The target is a retrotransposon gag domain-containing protein from Bdelloidea, or one domain of it: MQEMEMNSMEIRQLHLSRKEVMKKISELSGESNETDIDEWLFGLNNLFSLMKLKDETKILEIMSKLTGPALRWYQENLRSFINWNDAEKALRDRFKEFRSD

The starting design is an 81-residue minibinder: MKKKKEKKLTEEEREFLMKAVDEAAEILEDAEEKGEPPPEKYEEIKKKVKELAKKKNNSKILELFERNVKLNRKVLKELQQ

Computed backbone of the complex, before any changes:
């Protein structure tokens, strides 16, 4: 059966699951360059899509998984993000892998 | 340096992979609820993901797919309570 528009009860129940689901995503601190930002964002976007979050909610919800320097940087730039794509690009650029090849 | 160089997914490939995860999780949950084995459609999706992983010389792509299918299934079960 195709997923239909969610009613208010489904939205409230999904919200409760959202907190539990977000716990399954590892935290990003920015203190180490070991995180593959592309893989981290893939998992995050997958869960955002499953929870049917709107861009405004995605931009705010990600902060629950940011700590330390990453959270501070994100908060300093938060007002510059018009949509989730802006935030994603900024995150990829900020935490891209350093290579010494 | 094919031995160590893993290629990044393009935006289109990430979208494909995310949709593949979503479909696979729903298919597997539906089959489990009916007490049926994974249907052929799941194997078709998995084959396409394997082909993508080979194309990008990046075995982590299949691991990412499988990990996120498992995660999605857990979420789907929680929503059904």
């Amino acid at each position: 059966m195709q997923e239909m528009e969610m009613n208010s009860m489904e939205i409230r129940q999904l919200h409760l699951s959202r907190k539990e689901v977000m716990k399954k995503i590892s935290e990003l601190s920015g203190e180490s360059n070991e995180t593959d930002i592309d893989e981290w964002l893939f998992g995050l976007n997958n869960l955002f899509s499953l929870m049917k979050l709107k861009d405004e909610t995605k931009i705010l919800e990600i902060m629950s998984k940011l700590t330390g320097p990453a959270l501070r940087w994100y908060q300093e730039n938060l007002r510059s993000f018009i949509n989730w794509n802006d935030a994603e690009k900024a995150l990829r650029d900020r935490f891209k892998e350093f290579r010494s090849d | 340096m094919k031995k160590k160089k893993e290629k990044k997914l393009t935006e289109e490939e990430r979208e494909f992979l995310m949709k593949a995860v979503d479909e696979a999780a729903e298919i597997l949950e539906d089959a489990e609820e009916k007490g049926e084995p994974p249907p052929e459609k799941y194997e078709e999706i998995k084959k396409k993901v394997k082909e993508l992983a080979k194309k990008k010389n990046n075995s982590k792509i299949l691991e990412l797919f499988e990990r996120n299918v498992k995660l999605n299934r857990k979420v789907l079960k929680e929503l059904q309570q």

Binder helices 1 and 3 lie across a mostly helical site. Binder L17, M18, V21, L64 and N68 surround target F42, while binder L71 and V75 meet target L47 and L50, respectively. Binder N72 hydrogen-bonds to target N46, and binder E78 forms a salt bridge with target K24.

All structures and effects here are computed, not measured, and come from a model's assessment of each complex. Each mutant is built on and compared with the template, the best design so far, and every swap is in the binder.

## Mutant 1: L17M+K60G

L17 rests against target F42, and K60 grazes target E39. The mutant scores below the template and has no reliable pose. Methionine may fit the ring less well, or glycine may loosen helix 3.

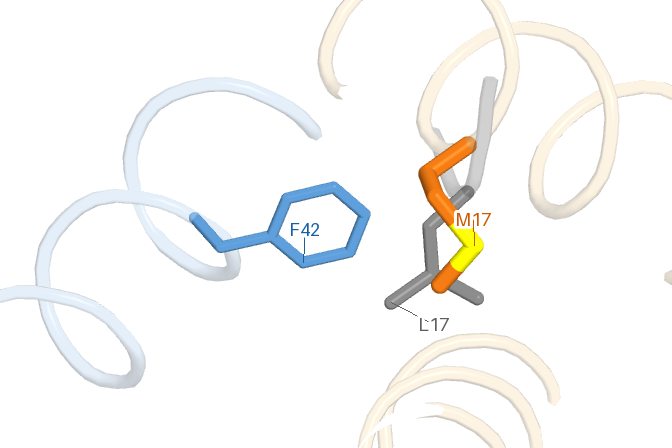
L17M near target F42, with the old side chain gray, the new one orange and target residues blue. Only one of the repeated predictions is pictured each time, with dashes for its possible hydrogen bonds; the text follows the consensus of the predictions, so the two can differ.

## Mutant 2: R67M

R67, on helix 3, makes marginal contact with target E39. The swap is expected to reduce affinity. The binder's placement becomes uncertain, perhaps because a useful positive charge near the glutamate is gone.

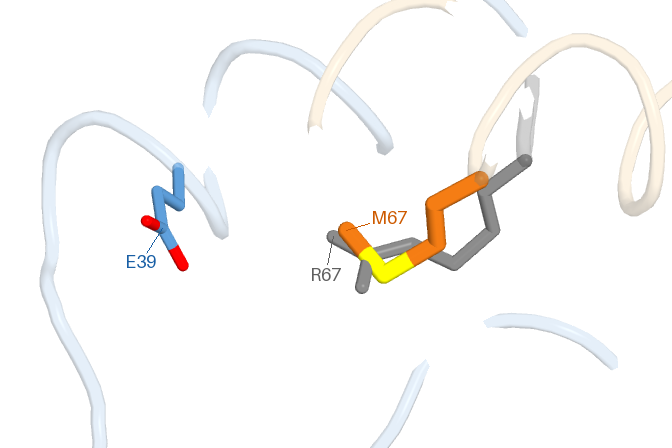
R67M beside target E39.

## Mutant 3: L64V+L76D

On helix 3, L64 lies against target F42 and L76 brushes target L50. This mutant ranks about level with the template, which is kept. V64 contacts target E39 and F42, D76 still brushes L50, and binder K74 approaches the like-charged target K24. A smaller hydrophobic residue seems acceptable at 64.

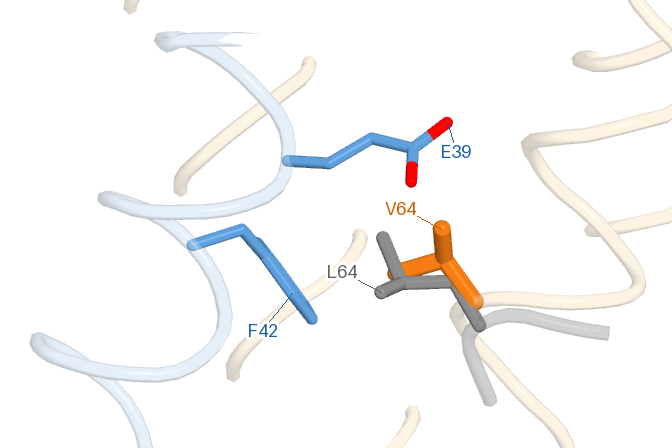
L64V with target E39 and F42.

## Mutant 4: V21M

Binder V21 touches target F42 from helix 1. With methionine there, the design underperforms in silico and cannot be placed with confidence. The longer chain probably crowds a space suited to valine.

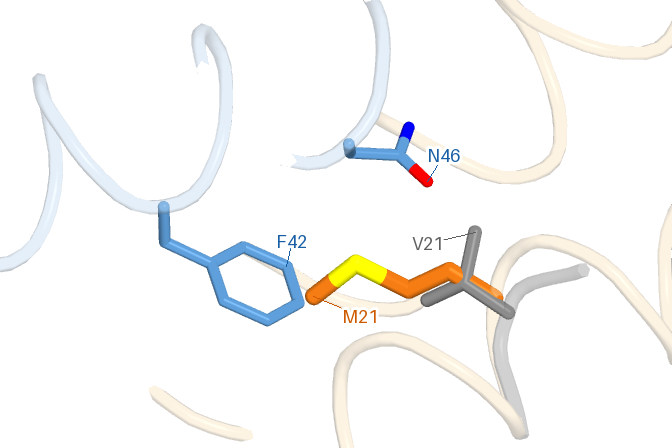
V21M laid onto the template's pose, with target F42 and N46.

## Mutant 5: K5R+D30I

Neither K5, in a loop, nor D30, on helix 1, touches the target consistently. The mutant scores above the template and replaces it. R5 and I30 make no lasting contact either, so contacts do not explain the gain.

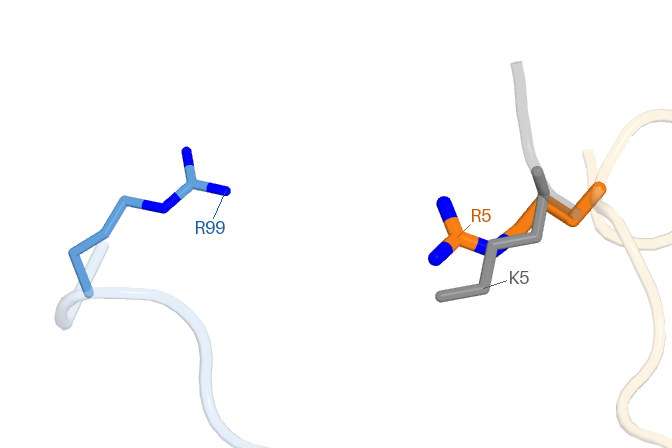
K5R, shown with target R99.

## Mutant 6: E78K

In the current template, E78 on helix 3 only skims target S17, E20 and K24. The charge reversal ranks far lower, with no dependable pose. Repulsion between the new lysine and target K24 is a plausible cause.

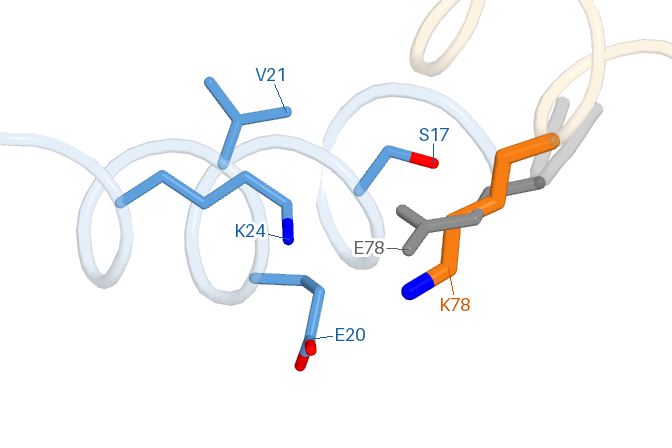
E78K with target S17, E20, V21 and K24.

## Mutant 7: L64E+L71R

L64 contacts target E39 and F42, and L71 lies against target K24 and L47. The mutant is expected to be a much weaker binder. Its contacts are unresolved, but each swap removes a hydrophobic side chain and could set like charges together: glutamate by E39, arginine by K24.

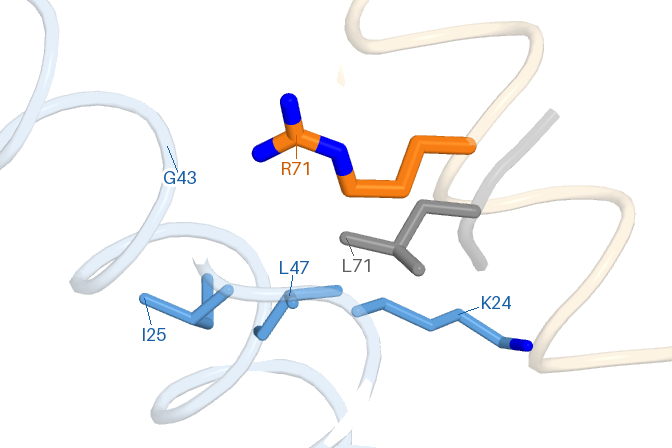
L71R among target K24, I25, G43 and L47.

## Mutant 8: R14E+L17F

On helix 1, R14 leans on target R92 despite their shared charge, and L17 touches target F42. The pair scores far below the template and leaves the pose in doubt. Glutamate should complement R92, which casts suspicion on the bulky phenylalanine, though neither swap is tested alone.

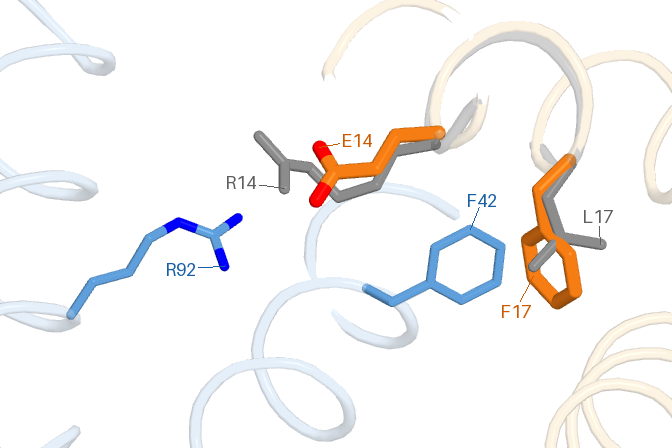
R14E+L17F laid onto the template's pose, with target F42 and R92.

## Mutant 9: L64N

L64, which sits against target E39 and F42, becomes an asparagine of similar size. This swap is expected to reduce affinity sharply. No clear pose emerges, and a polar amide is probably a poor partner for the aromatic ring at this spot.

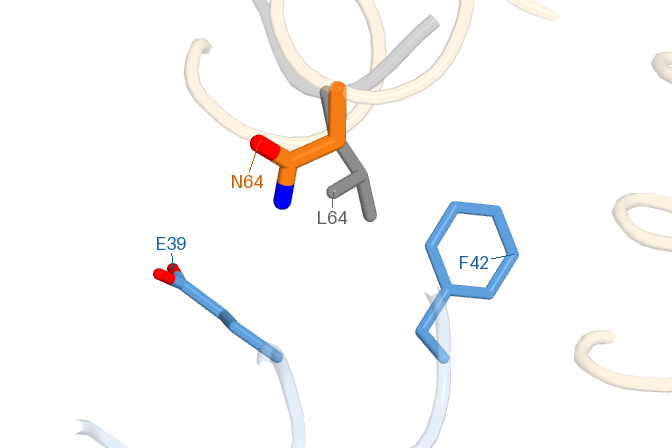
L64N beside target E39 and F42.

## Mutant 10: L17F+L76F

L17 contacts target F42, while L76 just reaches target L50. The mutant underperforms heavily in silico, without a settled placement. Every mutant altering L17 so far has lost ground, suggesting a close fit for leucine, but each carries a second swap.

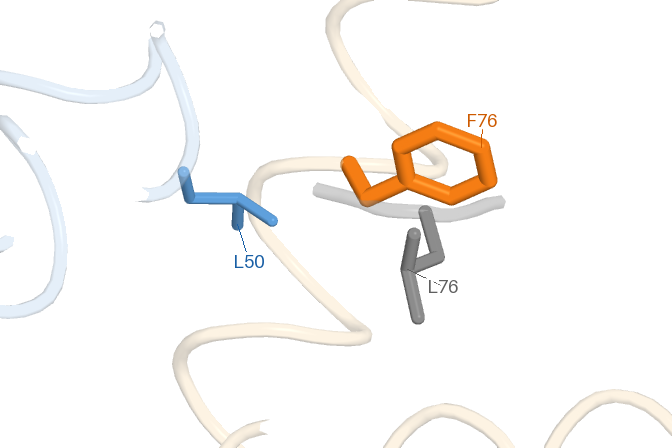
L76F laid onto the template's pose, near target L50.

## Mutant 11: N68D+L71I

On helix 3, N68 touches target F42, and L71 meets target K24 and L47. Together the swaps rank far lower, and the new contacts cannot be trusted. Burying a charge beside F42 may be costly, or the branched isoleucine may fit poorly where leucine sat.

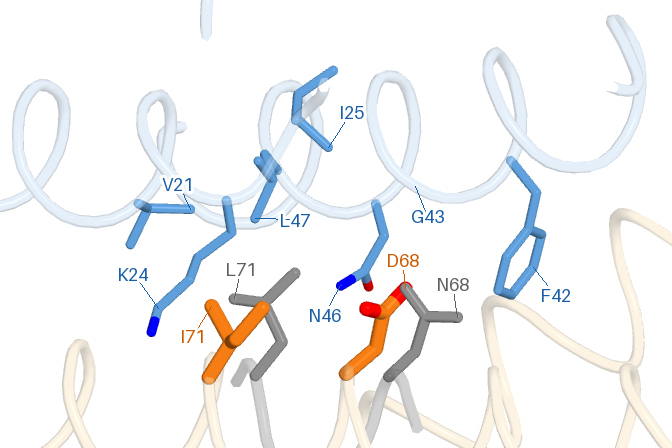
N68D+L71I with target V21, K24, I25, F42, G43, N46 and L47.

## Mutant 12: M18D+L64I

M18 spans target F42, N45 and N46, and L64 contacts target E39 and F42. The result is expected to be a weaker binder, and its pose is uncertain. Since valine appears tolerated at 64, the likelier cause is aspartate replacing hydrophobic cover on F42.

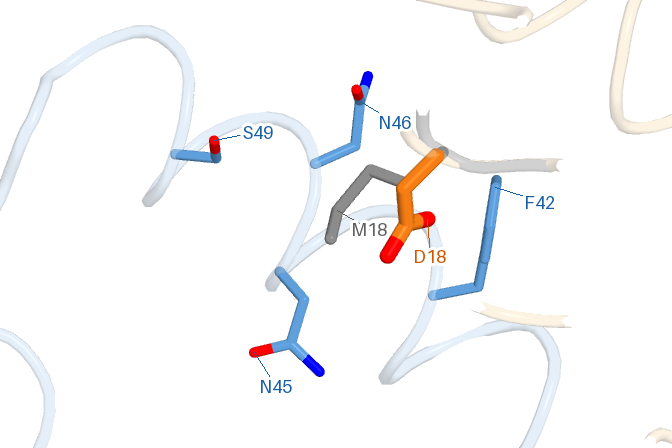
M18D laid onto the template's pose, with target F42, N45, N46 and S49.

## Mutant 13: D22H

D22, on helix 1, has only glancing contact with target L50. The mutant scores far above the template and takes its place. H22 hydrogen-bonds to both the backbone and side chain of target N46 and nestles against N46, S49 and L50. Binder N68 also gains a hydrogen bond to N46. Histidine likely suits this mixed patch by offering polar nitrogens on a flat ring.

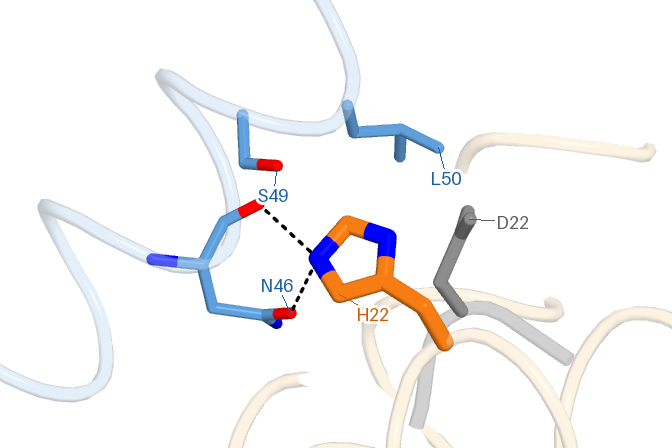
D22H with target N46, S49 and L50.

## Mutant 14: E33L

E33, on helix 1, has no persistent partner on the target. The leucine mutant ranks lower. L33 also lacks a steady partner, leaving the loss unexplained by contacts.

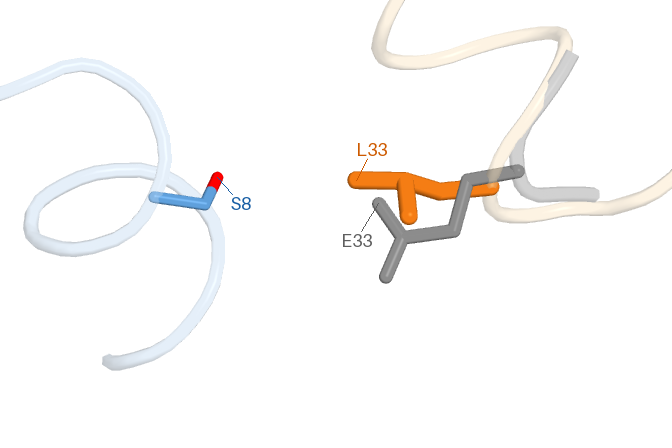
E33L and target S8, with the old binder laid onto the new pose.

## Mutant 15: M18I+L79A

M18 lies across target F42, N45 and N46, while L79 on helix 3 grazes target S17. The mutant outperforms the template in silico by a wide margin, and both swaps are carried forward. The pose shifts: I18 keeps methionine's partners, A79 meets target L14, and binder V75 loses contact with target V21. The more compact side chains may let the helices settle better, though neither swap can be credited alone.

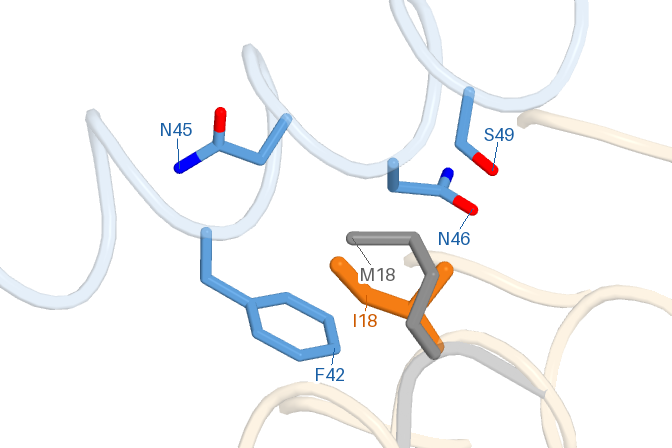
M18I with target F42, N45, N46 and S49, the old binder laid onto the new pose.

## Mutant 16: V21I

Binder V21, still against target F42, grows by one carbon. The mutant scores below the template. I21 retains that contact, and binder R14 and N72 gain contacts with target F42 and L50, respectively, but binder L64 loses target E39. As with methionine, extra bulk seems to disturb the fit.

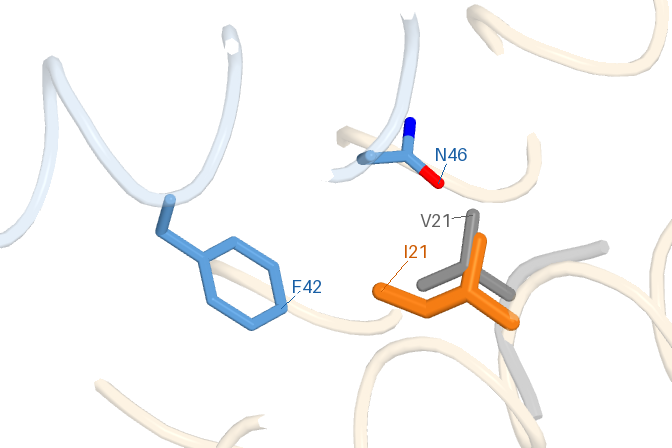
V21I beside target F42 and N46.

## The final design

The best design, K5R+M18I+D22H+D30I+L79A, ranks far higher than the start and has a confidently predicted interface: MKKKREKKLTEEEREFLIKAVHEAAEILEIAEEKGEPPPEKYEEIKKKVKELAKKKNNSKILELFERNVKLNRKVLKEAQQ

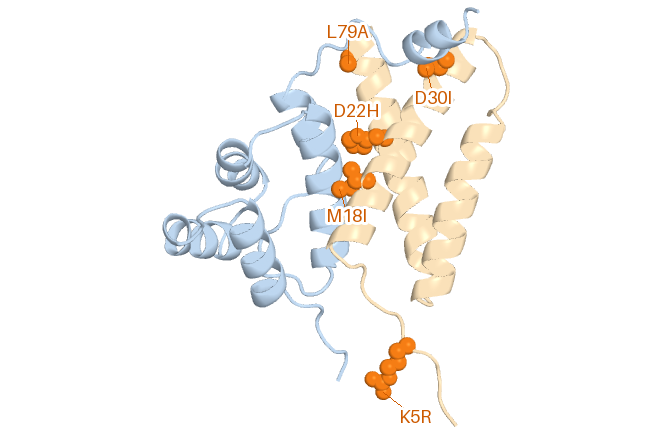
The final complex, with the target pale blue, the binder pale orange and side chains that differ from the start as orange spheres.

## What this target wants

The predictions favor a snug aliphatic pocket around target F42, formed by binder L17, I18, V21 and L64, with neutral N68 alongside. Valine appears tolerated at 64. They also favor hydrogen bonds to target N46 from binder H22 and N72, with D22H the clearest gain from a single swap.

Further along helix 3, the preferred design sets binder L71 and V75 against target K24, L47 and L50, and binder L76 and the small A79 against target L14. Complementary charges line the rim, where binder K8, R67 and E78 pair with target D38, E39 and K24, respectively.

In the binder, the predictions disfavor enlarging V21, making L64 polar, removing the charge of R67 and reversing that of E78. On the weaker evidence of paired swaps, they also argue against replacing L17 or placing a charge at 18, 68 or 71.